Reading the interface of a nanobody against a CRM domain protein

The starting design is a 112-residue nanobody, modelled against a mostly helical face of a CRM domain-containing protein from Myxococcia. Structures and effects on binding all come from computation, with no experiment behind them.

Target sequence, possibly one domain of the protein: MPLTGKQRRHLRALGHHLEPVVIVGQSGVTEGVIAAVEQALQDHELIKVKINEGPETRQEASARIAEGTGAEQAQLLGRTALYFKKRKEKSKFEKF

Starting nanobody: EVQLVESGGGLVQAGGSLRLSCVASGITIGDRSMAWYRQPPGNERDWVATIFRGSAVYADSVKGRFTVSRDNAKNTLYLQMNSLEPEDTATYYCWDSREQIWGQGTLVTVSS

This is the structural model for those sequences.
Amino acid sequence: MPLTGKQRRHLRALGHHLEPVVIVGQSGVTEGVIAAVEQALQDHELIKVKINEGPETRQEASARIAEGTGAEQAQLLGRTALYFKKRKEKSKFEKF
Amino acid sequence: EVQLVESGGGLVQAGGSLRLSCVASGITIGDRSMAWYRQPPGNERDWVATIFRGSAVYADSVKGRFTVSRDNAKNTLYLQMNSLEPEDTATYYCWDSREQIWGQGTLVTVSS
Repeated sequence: MPLTGKQRRHLRALGHHLEPVVIVGQSGVTEGVIAAVEQALQDHELIKVKINEGPETRQEASARIAEGTGAEQAQLLGRTALYFKKRKEKSKFEKF
Repeated sequence: EVQLVESGGGLVQAGGSLRLSCVASGITIGDRSMAWYRQPPGNERDWVATIFRGSAVYADSVKGRFTVSRDNAKNTLYLQMNSLEPEDTATYYCWDSREQIWGQGTLVTVSS
């Protein structure tokens, strides 16, 4: 379910002021990170993740999170990534 | 159509064990992120454990007692529950993160 360019720009605007809710540390994208990101997506649908250094490159870590959770990456900028996964129920993003 | 079907629930005495199964159809479970949740009677659904690739992480309340595994040949996710306590009484749900699909759940009742 790919985002359009318009949707992506909108999500980036909303995400500008978000605080990171998950941090990828020195162990990289572990099952614990995946669990935390999934829970945060269920709670918020649009989240910011801080990708510190680890065994993966930022691109690899970002892709692994997207694959593991099914979220779409709306932005990878420096050490942060924005992830979006619309809930099937009670979504805040029904039309955007 | 993607479906997850849980089974293996039932009534068990405190201290006992059960193994829950979650059979997937319409997807291949592979090494993707999948999870077990539980909903105690009258409460919200709580996270129990997540498996991603070959490793699992557990909620503190079940750590050391519950083990998640999967059998890719049978396209099935398992939850082995040991040393069950009355507080483990809940409907247990299998979850696939990518498809955002729940099963119908299987009821586990742990009696004193």

Numbering runs sequentially along each chain, not by an antibody scheme. In the binder's CDR2 loop, F52 lies against target E31, I34, R64 and G68, while R53 sits near the like-charged target R64. CDR1 touches target G68 through S33, and framework Y37 hydrogen-bonds to target Q42. CDR3 reaches target E38, the backbone at E67 and T69, and the loop from K85 to K88. Each variant is made from, and compared with, the best design so far, called the reference.

Problem: What's the likely effect of S55Y in CDR2?

Solution: Likely a large loss in binding. Serine rests against target E31, but with tyrosine the complex cannot be modelled reliably. A rigid aromatic ring may fit poorly beside that glutamate.

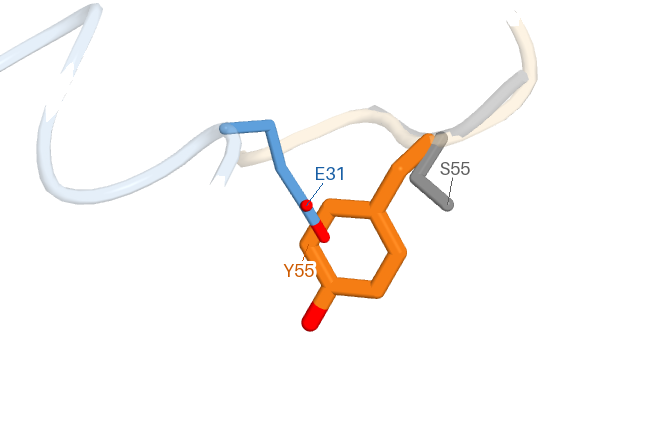
S55Y is overlaid on the earlier pose near target E31, with the old side chain gray, the new one orange and target residues blue. Only one of the repeated predictions is pictured each time, with dashes for its possible hydrogen bonds; the discussion ignores those that don't recur across predictions.

Problem: Suppose someone swapped in S33N, R53Q and S97R. Would that be an upgrade?

Solution: No, a steep predicted downgrade, with no dependable placement. R53Q removes a charge near target R64, but the other substitutions enlarge serines, one touching target G68, the other hydrogen-bonded to target E38, K85 and the T69 backbone. Their effects cannot be separated.

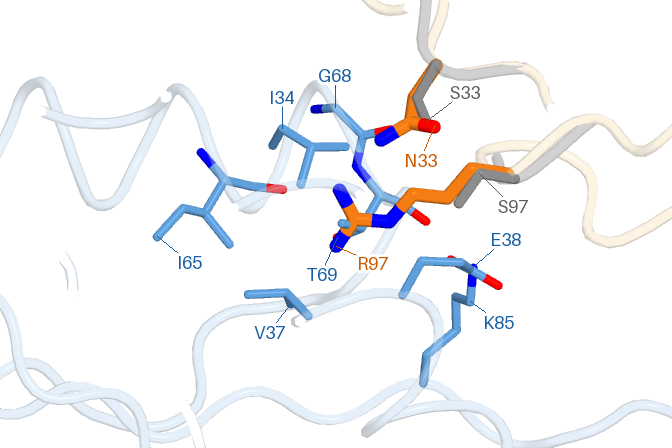
S97R and S33N are overlaid on the earlier pose near target E38, G68, T69 and K85.

Problem: Is binding better after S33T, F52L and R98S, or not?

Solution: Not. It's predicted to be worse. Leucine keeps only target I34 of the patch that F52 covers, S98 lacks arginine's hydrogen bond to the target E67 backbone, and binder W95 loses its bond to target E38. New bonds, including T33 to the target G68 backbone and binder E99 to target K88, apparently do not compensate.

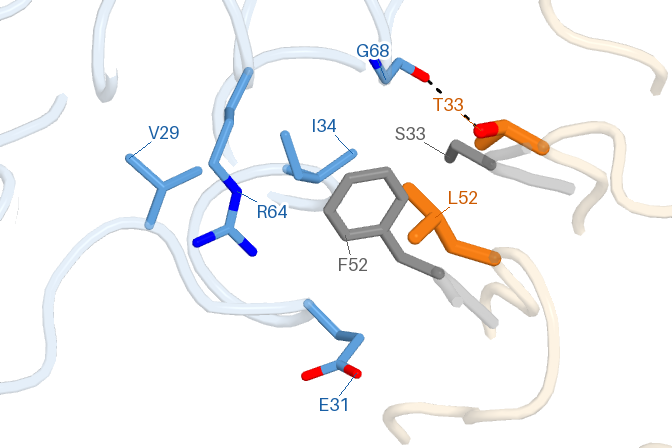
F52L and S33T are shown with target E31, I34, R64 and G68.

Problem: If you tried S97Q in CDR3, what would you anticipate?

Solution: A sharp decline in predicted binding, with the binder's position left uncertain. Glutamine can hydrogen-bond too, but is probably too long to take serine's place among target E38, T69 and K85.

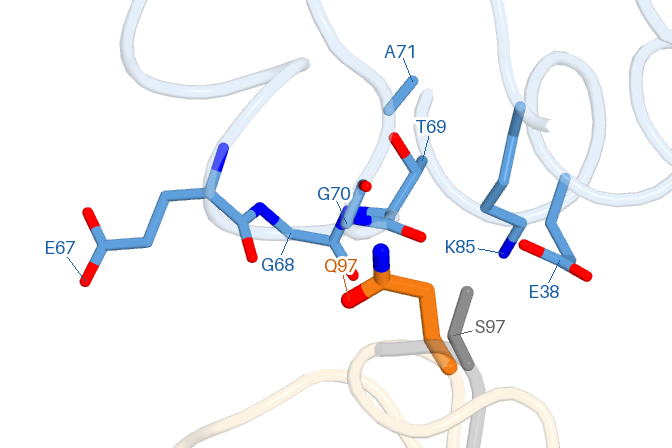
S97Q is overlaid on the earlier pose near target E38, T69 and K85.

Problem: Does the binder hold the target better with S33L, W95F and R98L?

Solution: No, the prediction is much worse, and no credible complex emerges. The new side chains cannot hydrogen-bond as W95 does to target E38 or R98 to the target E67 backbone, and leucine adds bulk beside target G68. Any of these could matter.

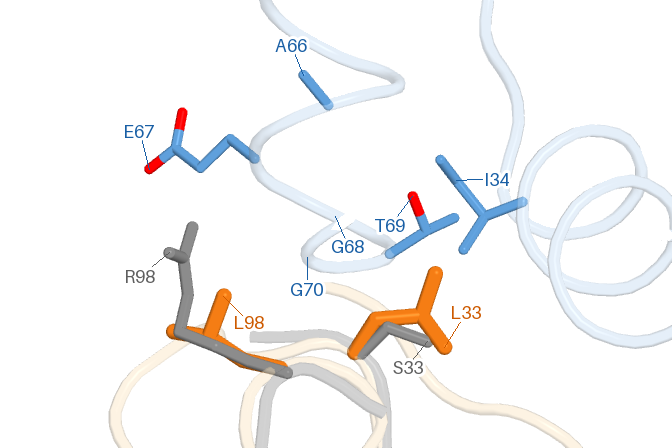
S33L and R98L are overlaid on the earlier pose near target I34, E67 and G68.

Problem: What's the likely effect of A56F in CDR2?

Solution: Likely a large loss, with no trustworthy binding geometry. Alanine only grazes target E31, so lost contacts do not explain this. The ring might disturb the loop's shape.

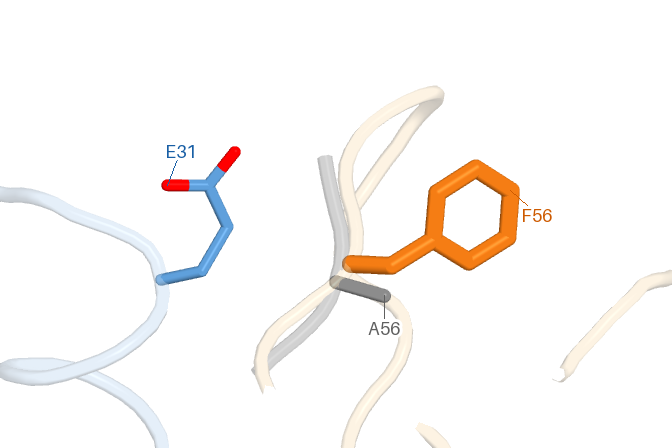
A56F is shown with target E31.

Problem: Would swapping in Q100F in CDR3 be an upgrade?

Solution: No, a major computed downgrade that leaves the placement unresolved. Glutamine lies along target K85 and K88 and hydrogen-bonds to the K86 backbone. Phenylalanine cannot make that bond and probably suits this charged loop poorly.

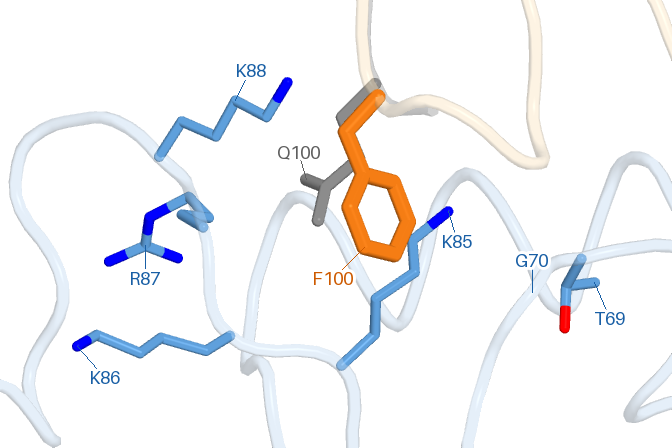
Q100F is overlaid on the earlier pose near target K85, K86 and K88.

Problem: Is binding better after R98P in CDR3, or not?

Solution: Better, yes, in the model. Arginine's hydrogen bond to the target E67 backbone gives way to proline nestling against target T69, and binder S33 gains a backbone-to-backbone bond with target G68. Proline restricts the chain and may steady CDR3 in a useful shape. This variant becomes the reference.

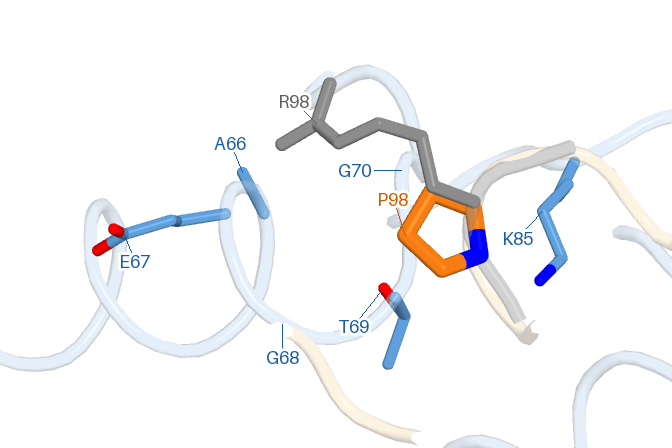
R98P is shown with target E67, G68 and T69.

Problem: If you tried S55N, A56K and P98E together, what would you anticipate?

Solution: A steep predicted decline, without a reliable complex. The variant alters two residues beside target E31 and replaces the proline touching target T69 with an acid, possibly unwelcome near target E67. No single substitution can be blamed.

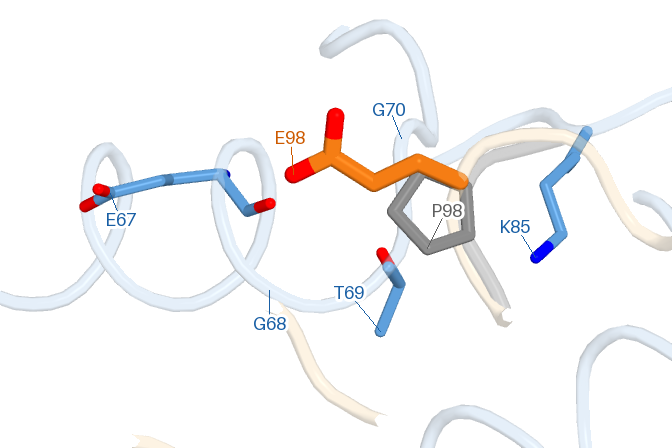
P98E is overlaid on the earlier pose near target E67, G68 and T69.

Problem: Does the binder bind better with S33H in CDR1?

Solution: No, far worse by computation, and its placement becomes doubtful. S33 sits close enough to target G68 for their backbones to hydrogen-bond, which probably leaves no room for a ring.

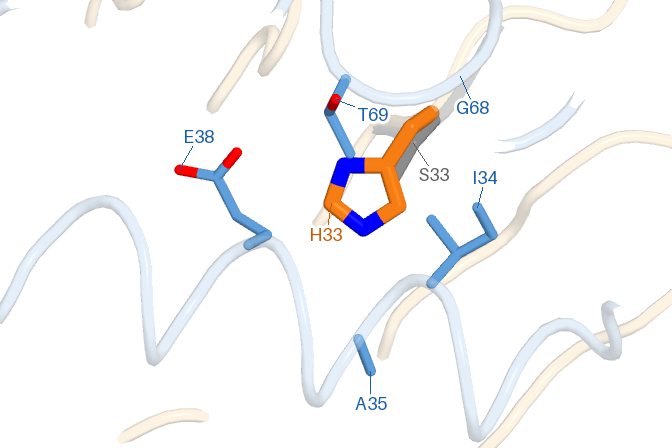
S33H is overlaid on the earlier pose near target I34, E38 and G68.

Problem: What's the likely effect of R53Y, S55K and I101V?

Solution: Likely a gain. In the reference, R53 forms a salt bridge with target E67 but also presses against the positive target R64. Tyrosine touches both and hydrogen-bonds to E67 without that repulsion. K55 brings a positive charge to target E31, while V101, like isoleucine, only brushes target K88. Binder S33 loses its backbone bond. Credit cannot be divided here, and all three substitutions enter the new reference.

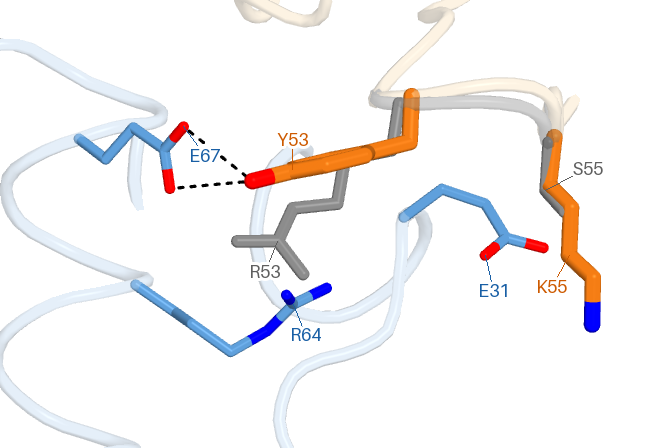
R53Y and S55K are shown with target E31, R64 and E67.

Problem: Suppose someone swapped in P98G. Would that be an upgrade?

Solution: No, a large predicted downgrade. Proline now skims target E67 through G70, whereas glycine skims only T69. Binder F52 loses contact with target E31, though S33 and W47 gain contacts. Glycine's flexibility may loosen CDR3.

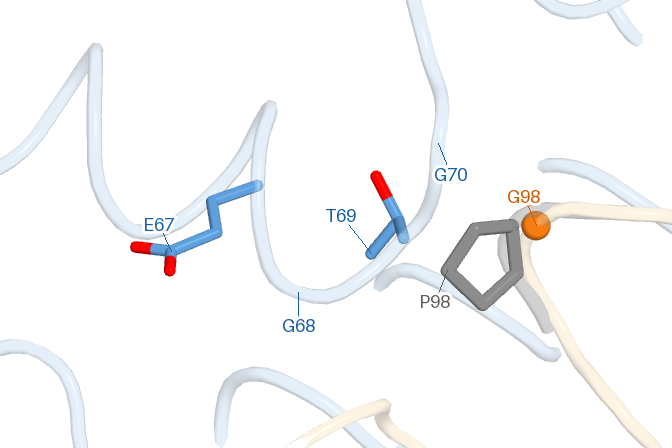
P98G is shown with target E67 through G70.

Problem: Is binding better after V57L in CDR2, or not?

Solution: Not. It's modelled as much worse, with no settled arrangement. Valine lies against target E31 and G32, and the longer leucine may hold the binder away from that helix.

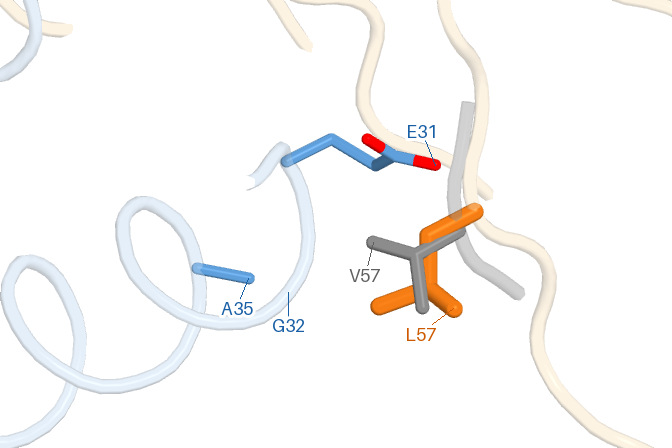
V57L is shown with target E31, G32 and A35.

Problem: If you tried P98Q, what would you anticipate?

Solution: A decline in predicted binding. Glutamine hydrogen-bonds to the target E67 backbone, as arginine does in the starting design, and binder S33 and W47 add contacts. However, binder S97 loses hydrogen bonds to target K85 and the T69 backbone. Proline may help mainly by positioning its neighbor.

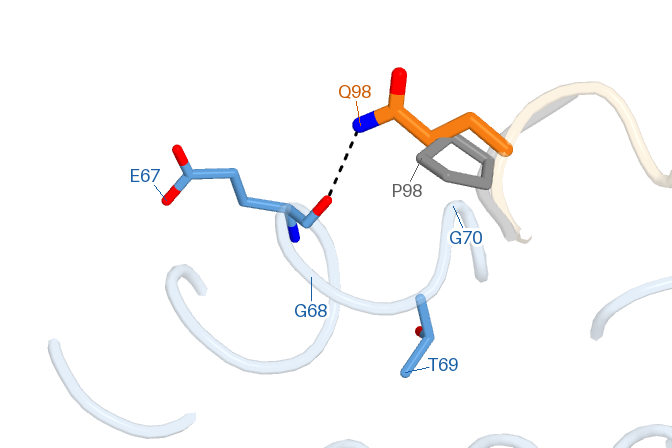
P98Q is shown with target E67 through G70.

Problem: Does the binder bind better with S97R alone?

Solution: No, it is expected to be far worse, and cannot be placed with confidence. Arginine could in principle pair with target E38, but it probably overfills serine's niche and brings a like charge near target K85.

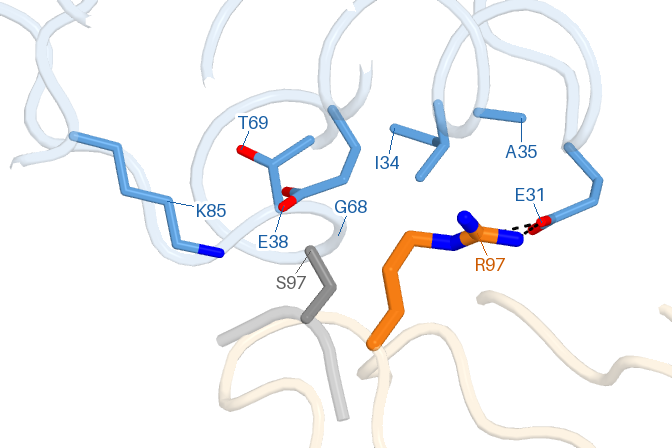
S97R is shown with target E38, T69 and K85.

Problem: What's the likely effect of S97T?

Solution: Likely a large loss. Threonine touches target E38 and T69 and keeps the backbone bond to target K85, but serine's side-chain hydrogen bonds disappear, as does binder W95's bond to E38. One extra methyl group seems enough to misalign this network.

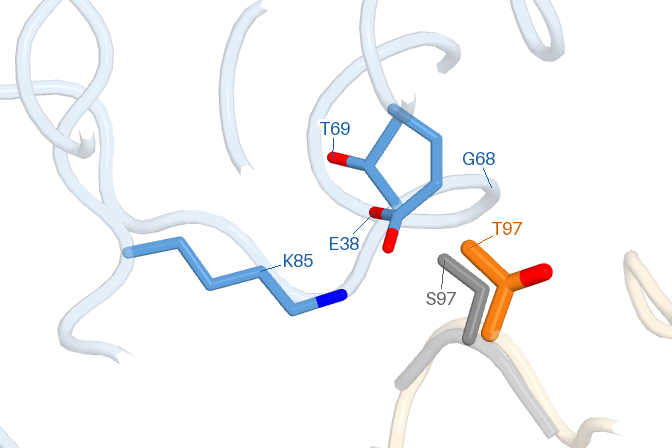
S97T is shown with target E38, T69 and K85.

Problem: Would swapping in S33F, Y53H and V101Y be an upgrade?

Solution: No, a severe predicted downgrade, with no convincing complex. The variant gives up tyrosine's contacts with target R64 and E67 and adds rings near target G68 and K88. Crowding at position 33 would match S33H, but is not isolated here.

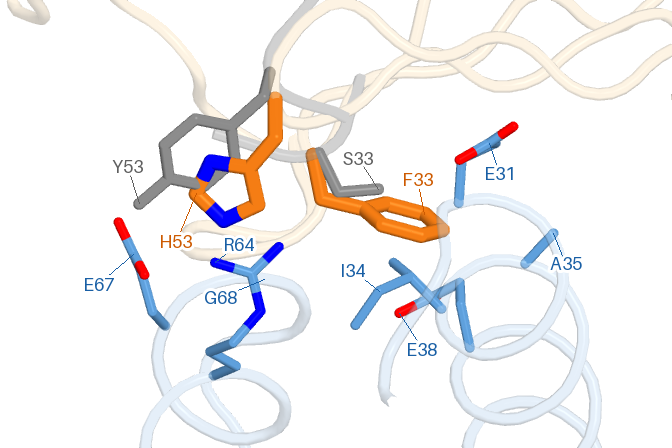
S33F and Y53H are overlaid on the earlier pose near target R64, E67 and G68.

Problem: Is binding better after A56K alone, or not?

Solution: Not. The prediction is far worse and the placement unreliable, despite lysine's potential attraction to target E31. Alanine's faint contact there explains little, but together with A56F this suggests that the position needs a small residue.

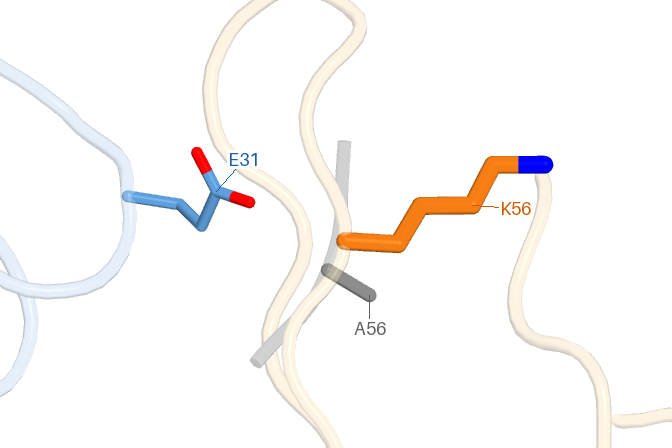
A56K is shown with target E31.

Problem: If you tried K55S, restoring the original serine, what would you anticipate?

Solution: A decline in computed binding. Both residues touch target E31, so the contacts alone do not explain it. The reversal does show that lysine contributes in this design, plausibly through attraction to the glutamate.

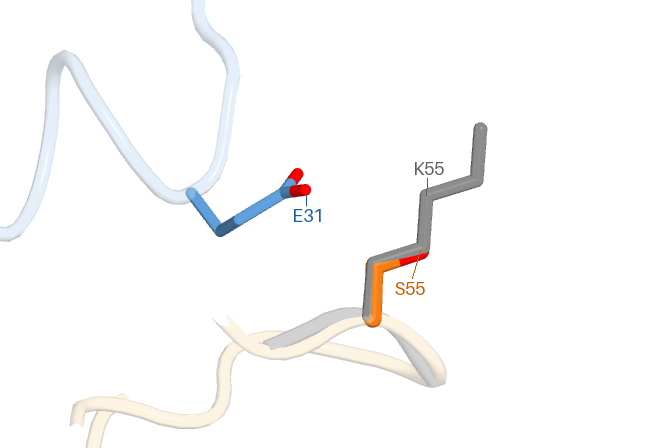
K55S is shown with target E31.

The best design overall carries R53Y, S55K, R98P and I101V. It is predicted to bind far better than the start, with moderate confidence in the modelled interface.

Final nanobody: EVQLVESGGGLVQAGGSLRLSCVASGITIGDRSMAWYRQPPGNERDWVATIFYGKAVYADSVKGRFTVSRDNAKNTLYLQMNSLEPEDTATYYCWDSPEQVWGQGTLVTVSS

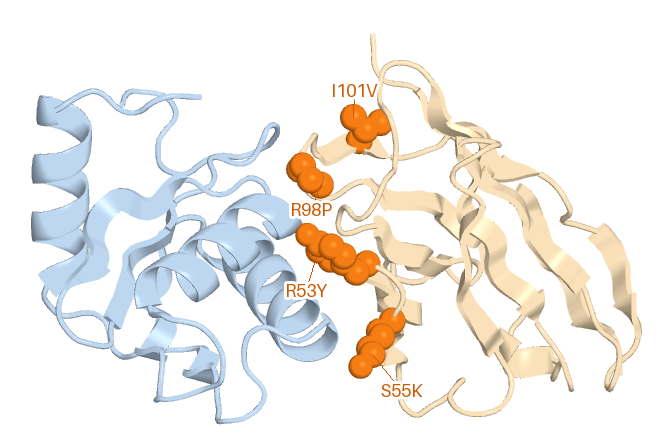
The final complex shows the target in pale blue and the binder in pale orange, with side chains that differ from the start as orange spheres.

For this target, the predictions favor a close-fitting CDR3. Serine at 97 bonds to target E38, T69 and K85, proline at 98 appears to hold it in place, and glutamine at 100 meets the target's lysine-rich loop. W95, which also bonds to target E38, seems worth keeping, though it is never changed alone.

In CDR2 they favor lysine at 55 beside target E31 and compact valine at 57. F52 over target I34 and Y53 between target R64 and E67 suggest a role for aromatic rings, on evidence from combined substitutions only. The predictions argue against bulk at binder positions 33, 56 and 57, aromatic rings at 55 or 100, giving up P98, and enlarging S97 even to threonine.